User: Here are a target and a 71-residue minibinder designed against it.

The target, bacterial ribosomal silencing factor RsfS: MKDKSFKIIENSLEDIKALDTKVLNLQKLNTFTDTLLITSGSSSTHMSAISDRVIDDLKKNKIPIQSVQGKNSSDWILLDLGNIVINIMSVSARQYYDLESLWDDSLA

The starting binder: SEAIKEAAAELFEAIERGEDLREVLEESGLSREDKKEAIREAMIVLLSSGRSTLEDMMKVADLLAEYRKEQ

This is the structural model for those sequences.
Amino acid sequence: MKDKSFKIIENSLEDIKALDTKVLNLQKLNTFTDTLLITSGSSSTHMSAISDRVIDDLKKNKIPIQSVQGKNSSDWILLDLGNIVINIMSVSARQYYDLESLWDDSLA
Amino acid sequence: SEAIKEAAAELFEAIERGEDLREVLEESGLSREDKKEAIREAMIVLLSSGRSTLEDMMKVADLLAEYRKEQ
Repeated sequence: MKDKSFKIIENSLEDIKALDTKVLNLQKLNTFTDTLLITSGSSSTHMSAISDRVIDDLKKNKIPIQSVQGKNSSDWILLDLGNIVINIMSVSARQYYDLESLWDDSLA
Repeated sequence: SEAIKEAAAELFEAIERGEDLREVLEESGLSREDKKEAIREAMIVLLSSGRSTLEDMMKVADLLAEYRKEQ
């Protein structure tokens, strides 16, 4: 049931056709953030649209957003809700930074 | 290991204070592989902390990419 925000985000991403959404469960790390989302836009315009759609849907449901970083970036937009952090990345930046592999050895 | 976790914590603190990350790694005395692992652990903390700037995360991610390439 802590997934109300997650369900809203999941629906937003599906509706705006975000690419390759991956969800990483960080609960084992006992950190403030327990869920990390990584998704992609096909262009800087699409990334911006994904960001705007998620922000708008969260606001409509009265879910607070702690910070938005990189909003006009062509590479990496970060939305921080506290318990959930959403990374909207270009395909090329996602391949370069390879954030998904950070957990291949320790969280599998 | 404990040494890697200590170095990762020092990297995280250096990021918050705007200090030189390469200097922290060099002072650690760790092997190249252990330095890479410390950077990786610092990156995980940054991604999950909710308090880090995107700029700081990009710096650590670039450093990690550098350490991955030099093998």

How does the binder sit?

Expert: It leans on its third and fourth helices. From helix 3, M43, I44 and L47 cover a hydrophobic target patch around L102 and W103, while S48 hydrogen-bonds to target T33. The loop that follows meets target Q69, and helix 4 runs across target W76, Y96 and Y97. All structures and outcomes here are computed predictions, and real binding may differ.

User: Binder I44 touches target L102 and W103, L47 touches W76, L99 and W103, and A65 touches Y96. Should I44E+L47Y+A65K bind worse than the start?

Expert: No, it is predicted to bind about the same. The new side chains hydrogen-bond to target W103, N87 and Y96 respectively, but the pose shifts and the bonds to target T33 and S101 disappear. Gains and losses may cancel, and the starting design stays.

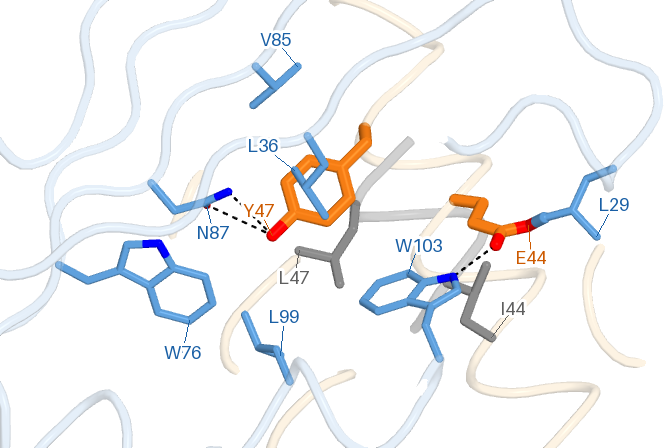
Binder L47Y and I44E near target L36, N87 and W103, with old side chains gray, new ones orange and target residues blue. Dashes in these pictures mark polar contacts in a single prediction; the text counts only contacts that most of the models share.

User: M43 rests on target L102, while D62 and R68 hydrogen-bond to target Y96 and S101. Would M43G+D62I+R68T bind weaker or stronger?

Expert: Far weaker, the prediction says, so it is dropped. No reliable pose emerges. Glycine removes a hydrophobic side chain and can loosen a helix, but three contacts change together, so the cause is uncertain.

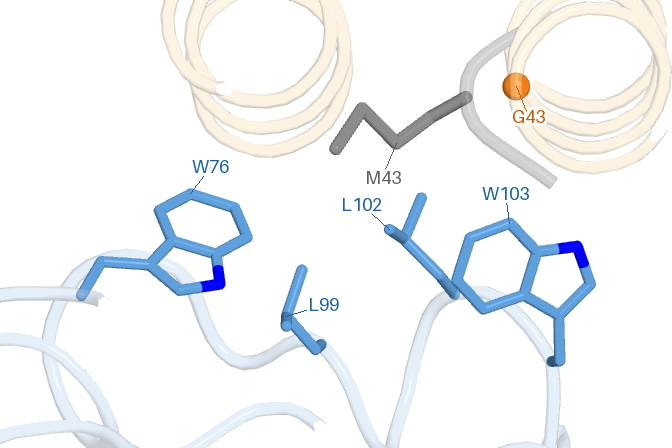
Binder M43G beside target L99, L102 and W103.

User: How does R68T+K69R affect recognition? R68 has that bond to target S101, and K69 has no lasting contact.

Expert: Predicted recognition is essentially unchanged, and the start is retained. T68 loses touch, R69 bonds to target Y96, and the pose shifts away from the target T33 bonds. The binder can apparently manage without R68 here.

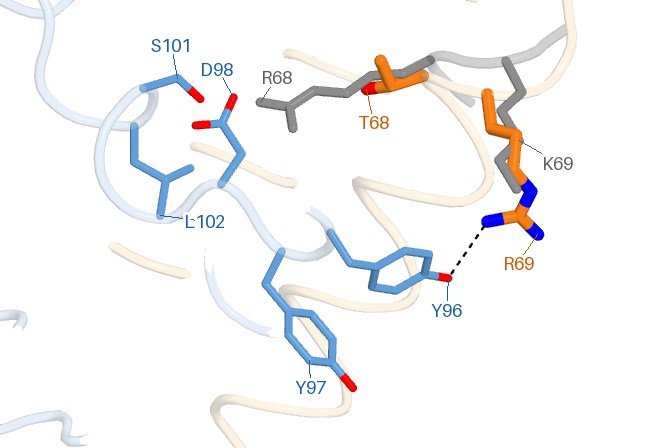
Binder R68T and K69R near target Y96, D98 and S101.

User: Binder K5 and R17 in helix 1 and K36 in helix 3 make no steady contact. Is K5M+R17K+K36M a gain or a loss?

Expert: A wash in the prediction, and not kept. The new residues also stay clear of the target. The pose shifts, trading contacts at target T33 and L99 for others at L29, L78 and D80.

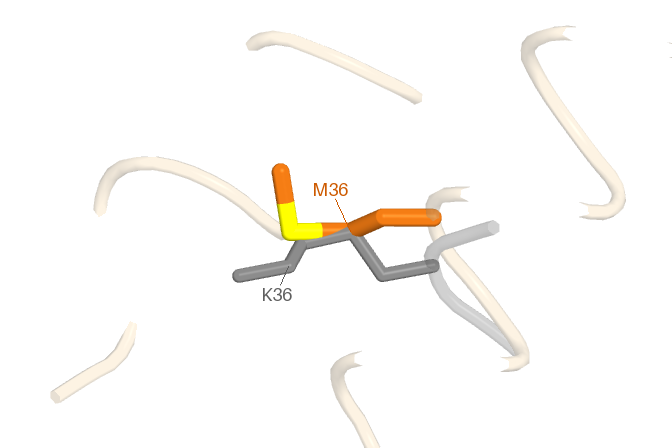
Binder K36M, with no target residue close enough to draw.

User: S48 touches target T31 and bonds to T33, and D62 bonds to target Y96. How would binding shift with S48N+D62Q?

Expert: It is not expected to shift, so the start remains the best design so far. In an altered pose, N48 bonds to the backbone of target F32, and Q62 still bonds to Y96. These look like even exchanges of polar contacts.

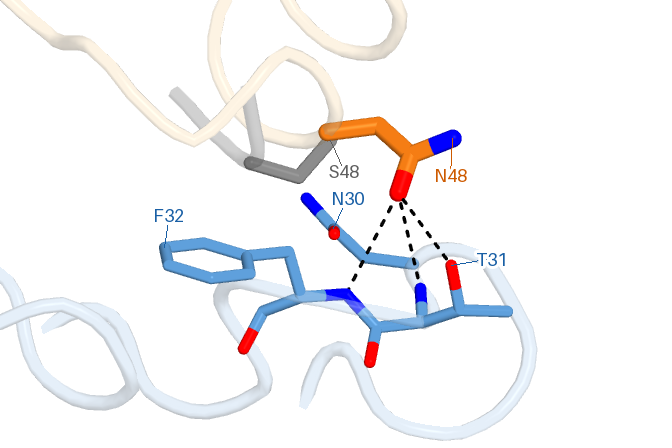
Binder S48N near target T31 and F32, with the old binder laid onto the new pose.

User: R40 touches target L102 and bonds to its backbone, and A65 touches target Y96. Should R40D+A65V bind worse?

Expert: No, it is predicted to bind better and becomes the best design so far. D40 still touches L102 without the bond, while V65 reaches both target Y96 and Y97. Binder L64 gains target L102, and R68 bonds to the target D98 backbone. Fuller cover of the tyrosines may help, though neither replacement is isolated.

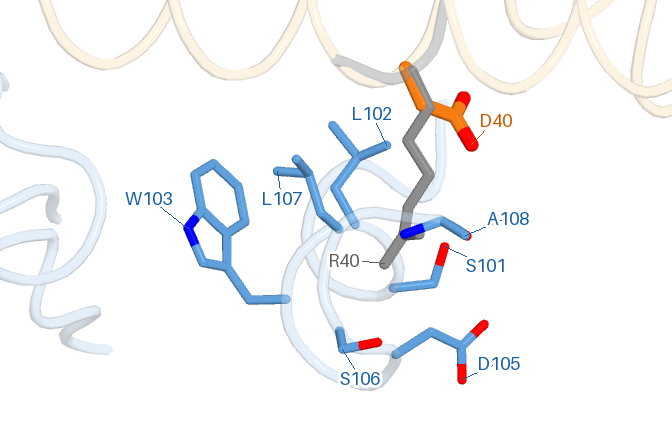
Binder R40D near target L102, D105 and L107.

User: In helix 4, L54 meets target Q69 and W76, and A61 meets W76 and Y97. E41 and R51 have no steady partner. Would E41S+R51H+L54I+A61S bind weaker or stronger?

Expert: Weaker, by prediction, and it is set aside. I54 keeps its contacts and adds target G70, S61 loses W76, and the other two stay clear. A polar hydroxyl may suit this aromatic surface poorly, but the contacts do not settle the cause.

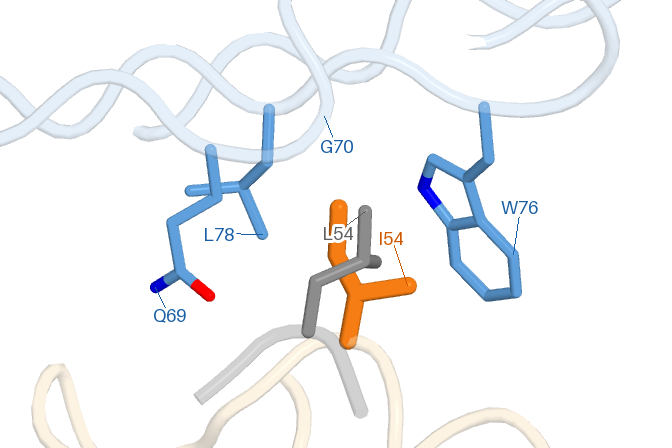
Binder L54I near target Q69, G70 and W76.

User: M43 touches target L102, I44 touches L29, L102 and W103, and R51 remains free. What does M43F+I44T+R51I do to recognition?

Expert: Predicted recognition suffers, so it is not kept. F43 spreads over target W76, L99 and L102, T44 retains only L29, and I51 finds no partner. The ring may crowd the patch, or threonine may cover too little of it.

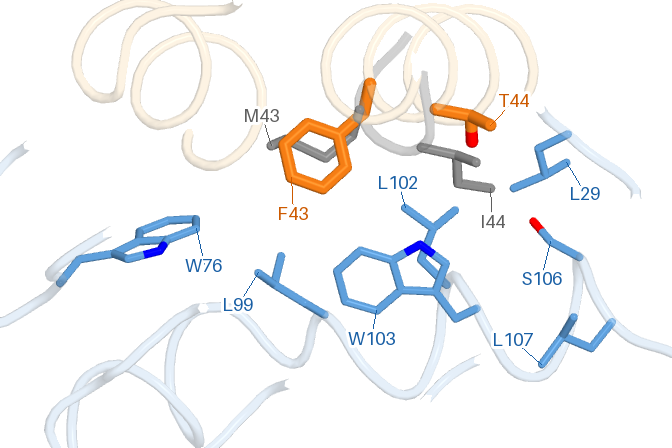
Binder I44T and M43F near target L29, L102 and W103.

User: M58 lies against target W76, while I15 and E33 have no stable contact. Is I15L+E33R+M58K a gain or a loss?

Expert: A predicted gain, and the new best design so far. K58 stays against W76 and adds a salt bridge to target D75, although binder M57 loses target L78. Lysine plausibly fits because its carbon chain covers the ring while its charged tip reaches the acid. The other two replacements touch nothing but could act indirectly.

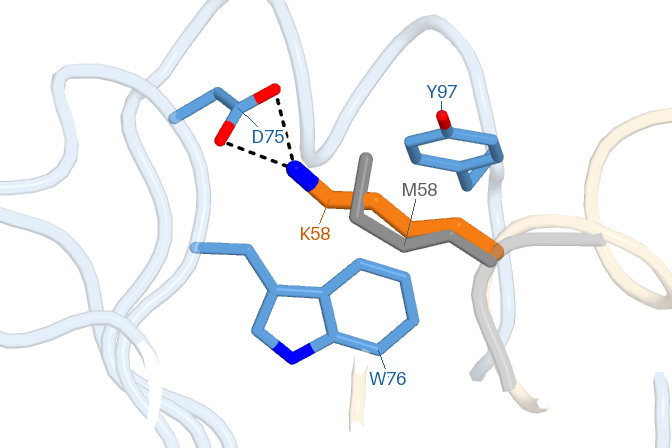
Binder M58K beside target D75, W76 and Y97.

User: D40 touches target L102, L47 touches L99 and W103, and K58 holds D75 and W76. How would binding shift with D40P+L47V+K58P?

Expert: It is expected to weaken greatly, and the variant is dropped. P40 and P58 keep their packing partners and V47 moves to target L26, but the salt bridges to target D75 and D98 vanish. Proline lacks the backbone hydrogen a helix needs, so distortion of both binding helices is a likely cause.

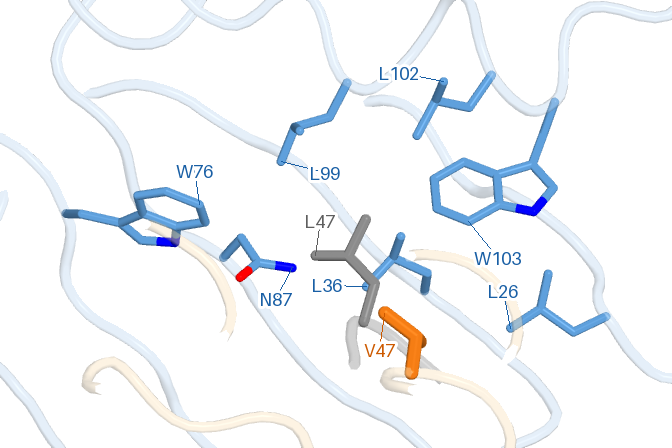
Binder L47V among target L26, L99 and W103.

User: Loop residue G50 grazes target T33, D80 and V85. R68 now bonds to target Y97, D98 and S101, including a salt bridge to D98. Should G50N+R68P bind worse?

Expert: Yes, it is predicted to be worse and is not kept. N50 gains target F32 and Q66, but P68 loses the whole polar network. Since the earlier variant with R68T+K69R held level, helix disruption or the loss of the flexible glycine may also contribute.

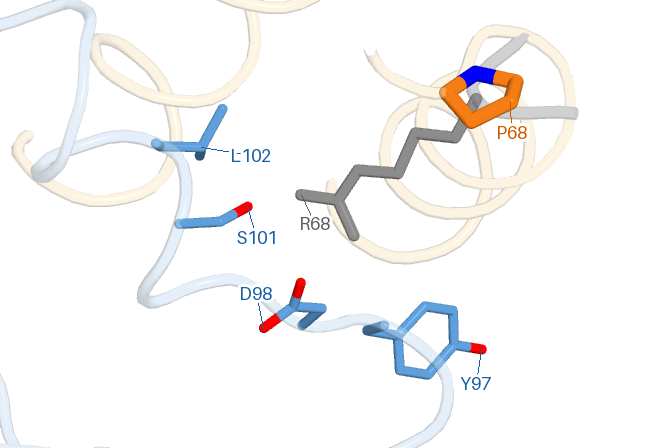
Binder R68P near target Y97, D98 and S101.

User: V65 covers target Y96 and Y97, while R17 and V45 have no steady contact. Would R17K+V45I+V65A bind weaker or stronger?

Expert: The prediction is weaker, so it is set aside. A65 reaches only Y96, the other two remain uninvolved, and binder R68 loses target S101. This supports a side chain larger than alanine at 65, without proving it.

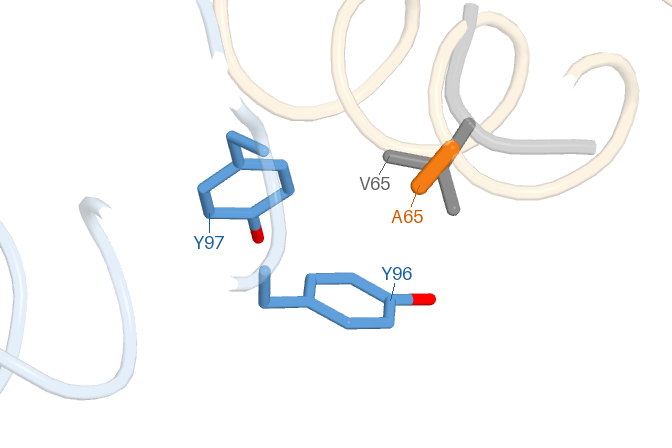
Binder V65A beside target Y96 and Y97.

User: D40 rests on target L102, and K69 has no lasting partner. How does D40R+K69R affect recognition?

Expert: Recognition is predicted to suffer, and the variant is not kept. R40 regains its bond to the L102 backbone and touches target D105, while R69 only brushes target Y96. Binder R68 loses its salt bridge to target D98, which may outweigh those additions.

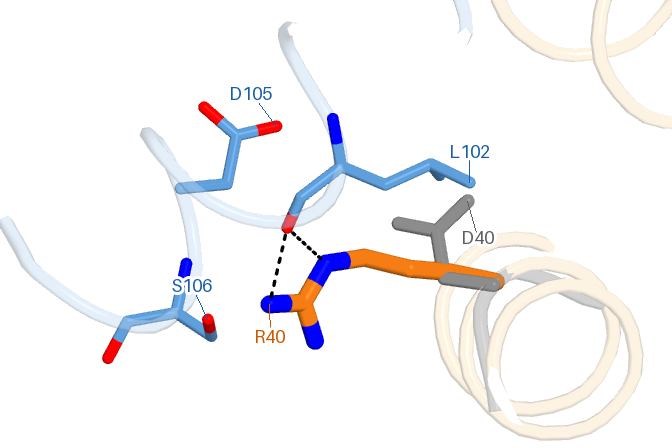
Binder D40R near target L102, D105 and S106.

User: M57 touches target W76, A61 touches W76 and Y97, and V65 touches Y96 and Y97. Is M57I+A61G+V65F a gain or a loss?

Expert: A computed gain, making it the best design so far. I57 keeps W76, G61 hardly meets the tyrosines, and F65 lies against Y96. Binder D62 switches its bond from Y97 to Y96, and R68 loses target S101. Glycine might let the helix settle closer, but the contacts offer no clear explanation.

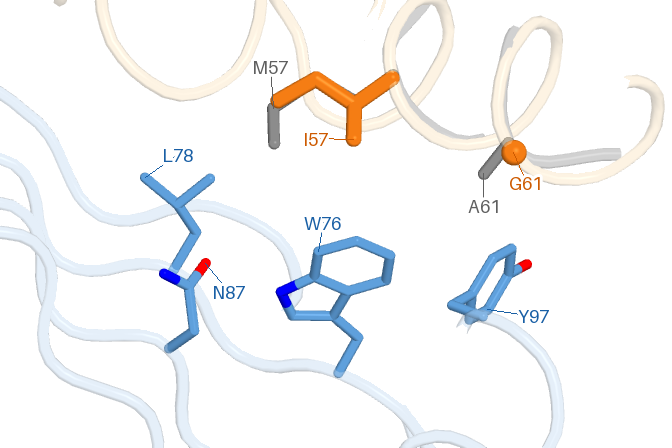
Binder M57I and A61G near target W76, L78 and Y97.

User: D40 touches target L102, L47 touches W76, L99 and W103, S48 meets T31 and T33, and T53 grazes Q69. How would binding shift with D40R+L47V+S48V+T53S?

Expert: It is expected to strengthen, and all four replacements carry forward. R40 bonds to the target L102 backbone and reaches L107, V47 touches L36, and S53 still grazes Q69. V48 covers target L26, T31 and W103 while keeping a backbone bond to T33, so hydrophobic packing may be usefully redistributed. D40R and L47V each appeared in weaker variants too, so their partners seem to matter.

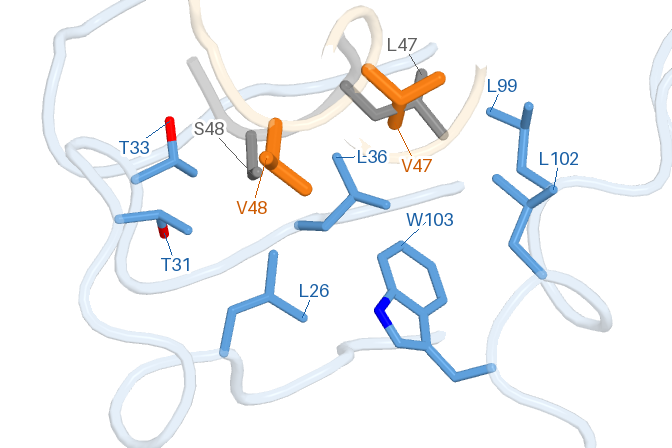
Binder S48V and L47V among target L26, T31, L36 and W103.

User: I44 touches target L102 and W103, S49 brushes F32 and T33, R68 bonds to Y97, D98 and S101, and K36 is free. Should K36L+I44H+S49V+R68Y bind worse?

Expert: Yes, far worse in the prediction, and it is dropped. H44 bonds to W103 but loses L102, and the other three make no steady contact. Losing hydrophobic cover and the polar network together may be too much.

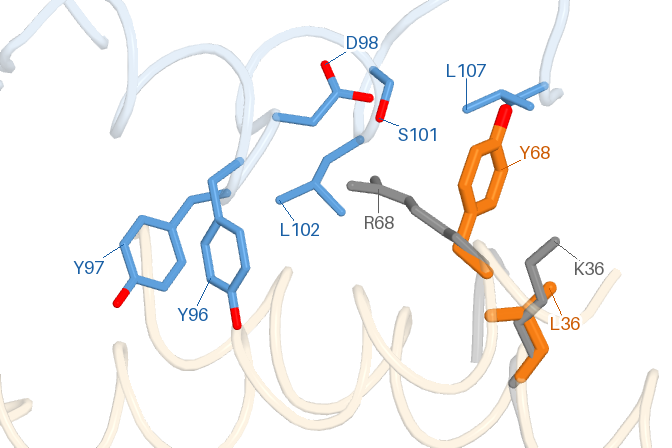
Binder R68Y and K36L, with target D98, S101 and L107 among the residues shown.

User: S49 and R68 sit as just described, G61 skims target Y97, and F65 lies on Y96. Would S49W+G61M+F65V+R68S bind weaker or stronger?

Expert: Much weaker, as modelled, so it is not kept. M61 reaches target W76, Y97 and L99, V65 keeps Y96, W49 only grazes D80, and S68 loses contact. Binder V48, K58 and D62 each lose some packing, suggesting that the added bulk pushes neighbours away.

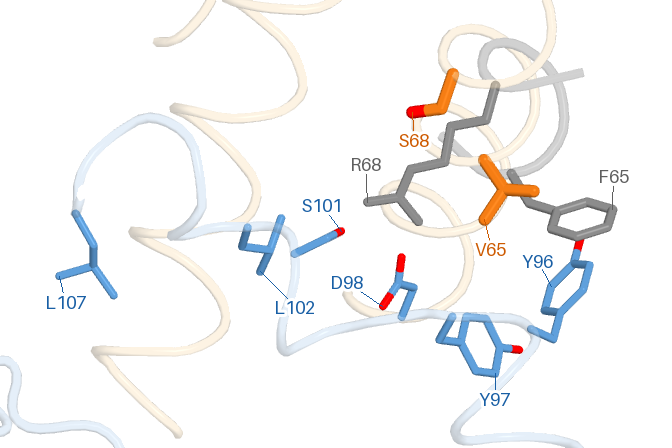
Binder R68S and F65V near target Y96, D98 and S101.

User: The backbone of loop residue S52 bonds to target Q69, and F65 touches Y96. What does S52A+F65V do to recognition?

Expert: It looks essentially the same in the prediction, and the best design so far stays. Both contacts persist, though some helix 4 packing and the salt bridge to target D98 go. A backbone bond needs no serine hydroxyl, and valine seems adequate at 65.

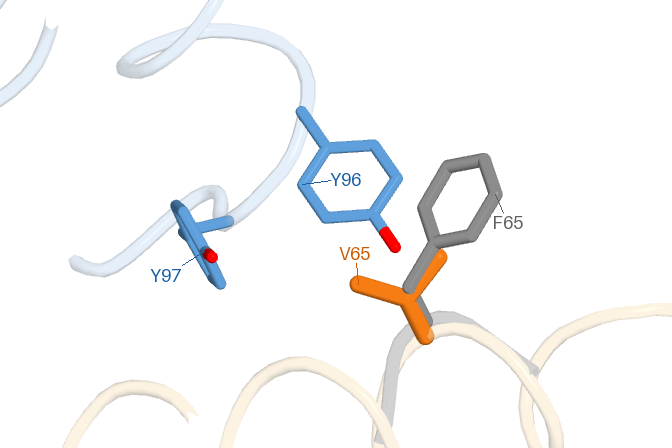
Binder F65V beside target Y96 and Y97.

User: V47 touches target L36, and R51 brushes D80. Is V47P+R51I a gain or a loss?

Expert: A large predicted loss, so it is dropped. P47 touches target W103, which binder V48 loses, and I51 has no partner. Bonds to target Y97 and S101 also disappear. Proline probably distorts helix 3, although losing R51 may contribute.

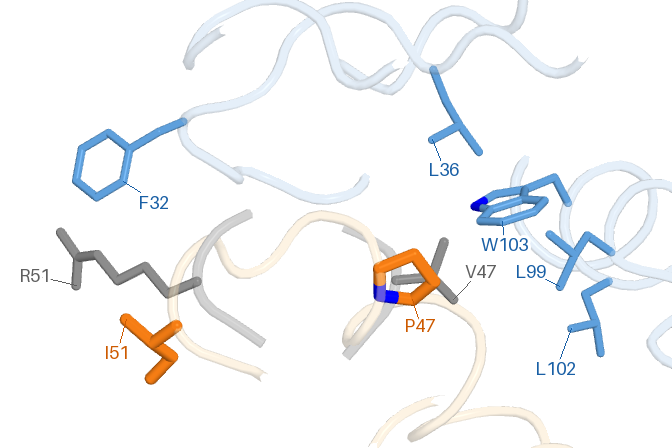
Binder V47P and R51I near target F32, L36 and W103.

User: Which design comes out best, and what does this target want?

Expert: The best is the one reached with D40R+L47V+S48V+T53S. It has a confidently modelled interface and is predicted to bind far better than the start.

Its sequence is: SEAIKEAAAELFEALERGEDLREVLEESGLSRRDKKEAIREAMIVLVVSGRSSLEDIKKVGDLLFEYRKEQ

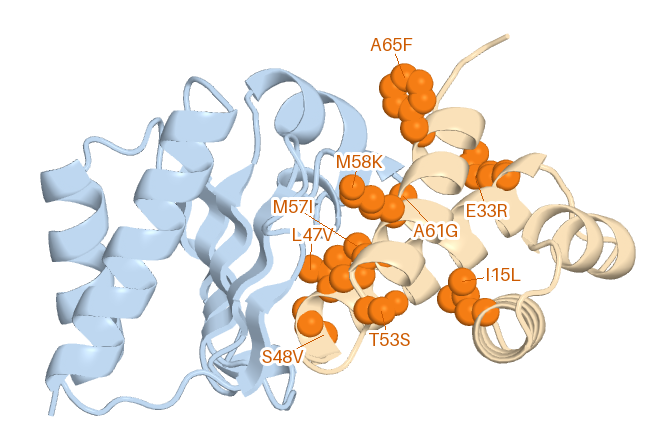
The final complex, with the target pale blue, the binder pale orange and side chains that differ from the start as orange spheres.

The predictions favor hydrophobic side chains at binder 43, 44, 47 and 48, covering target L26, L36, L102 and W103. Position 40 takes arginine or aspartate depending on its company. The backbone at 52 and 54 holds target Q69, while aliphatic side chains at 54 and 57 cover W76.

Further along helix 4, they favor lysine at 58 for target D75, a small residue at 61, a hydrogen-bonding side chain at 62, and valine or phenylalanine at 65 against target Y96. Arginine at 68 suits target D98 and S101, though one variant holds level without it.

They disfavor variants that put proline in the binding helices, add bulk at 49 and 61, or strip several contacts at once. These preferences are inferred from combined replacements, and a new contact alone does not ensure better predicted binding.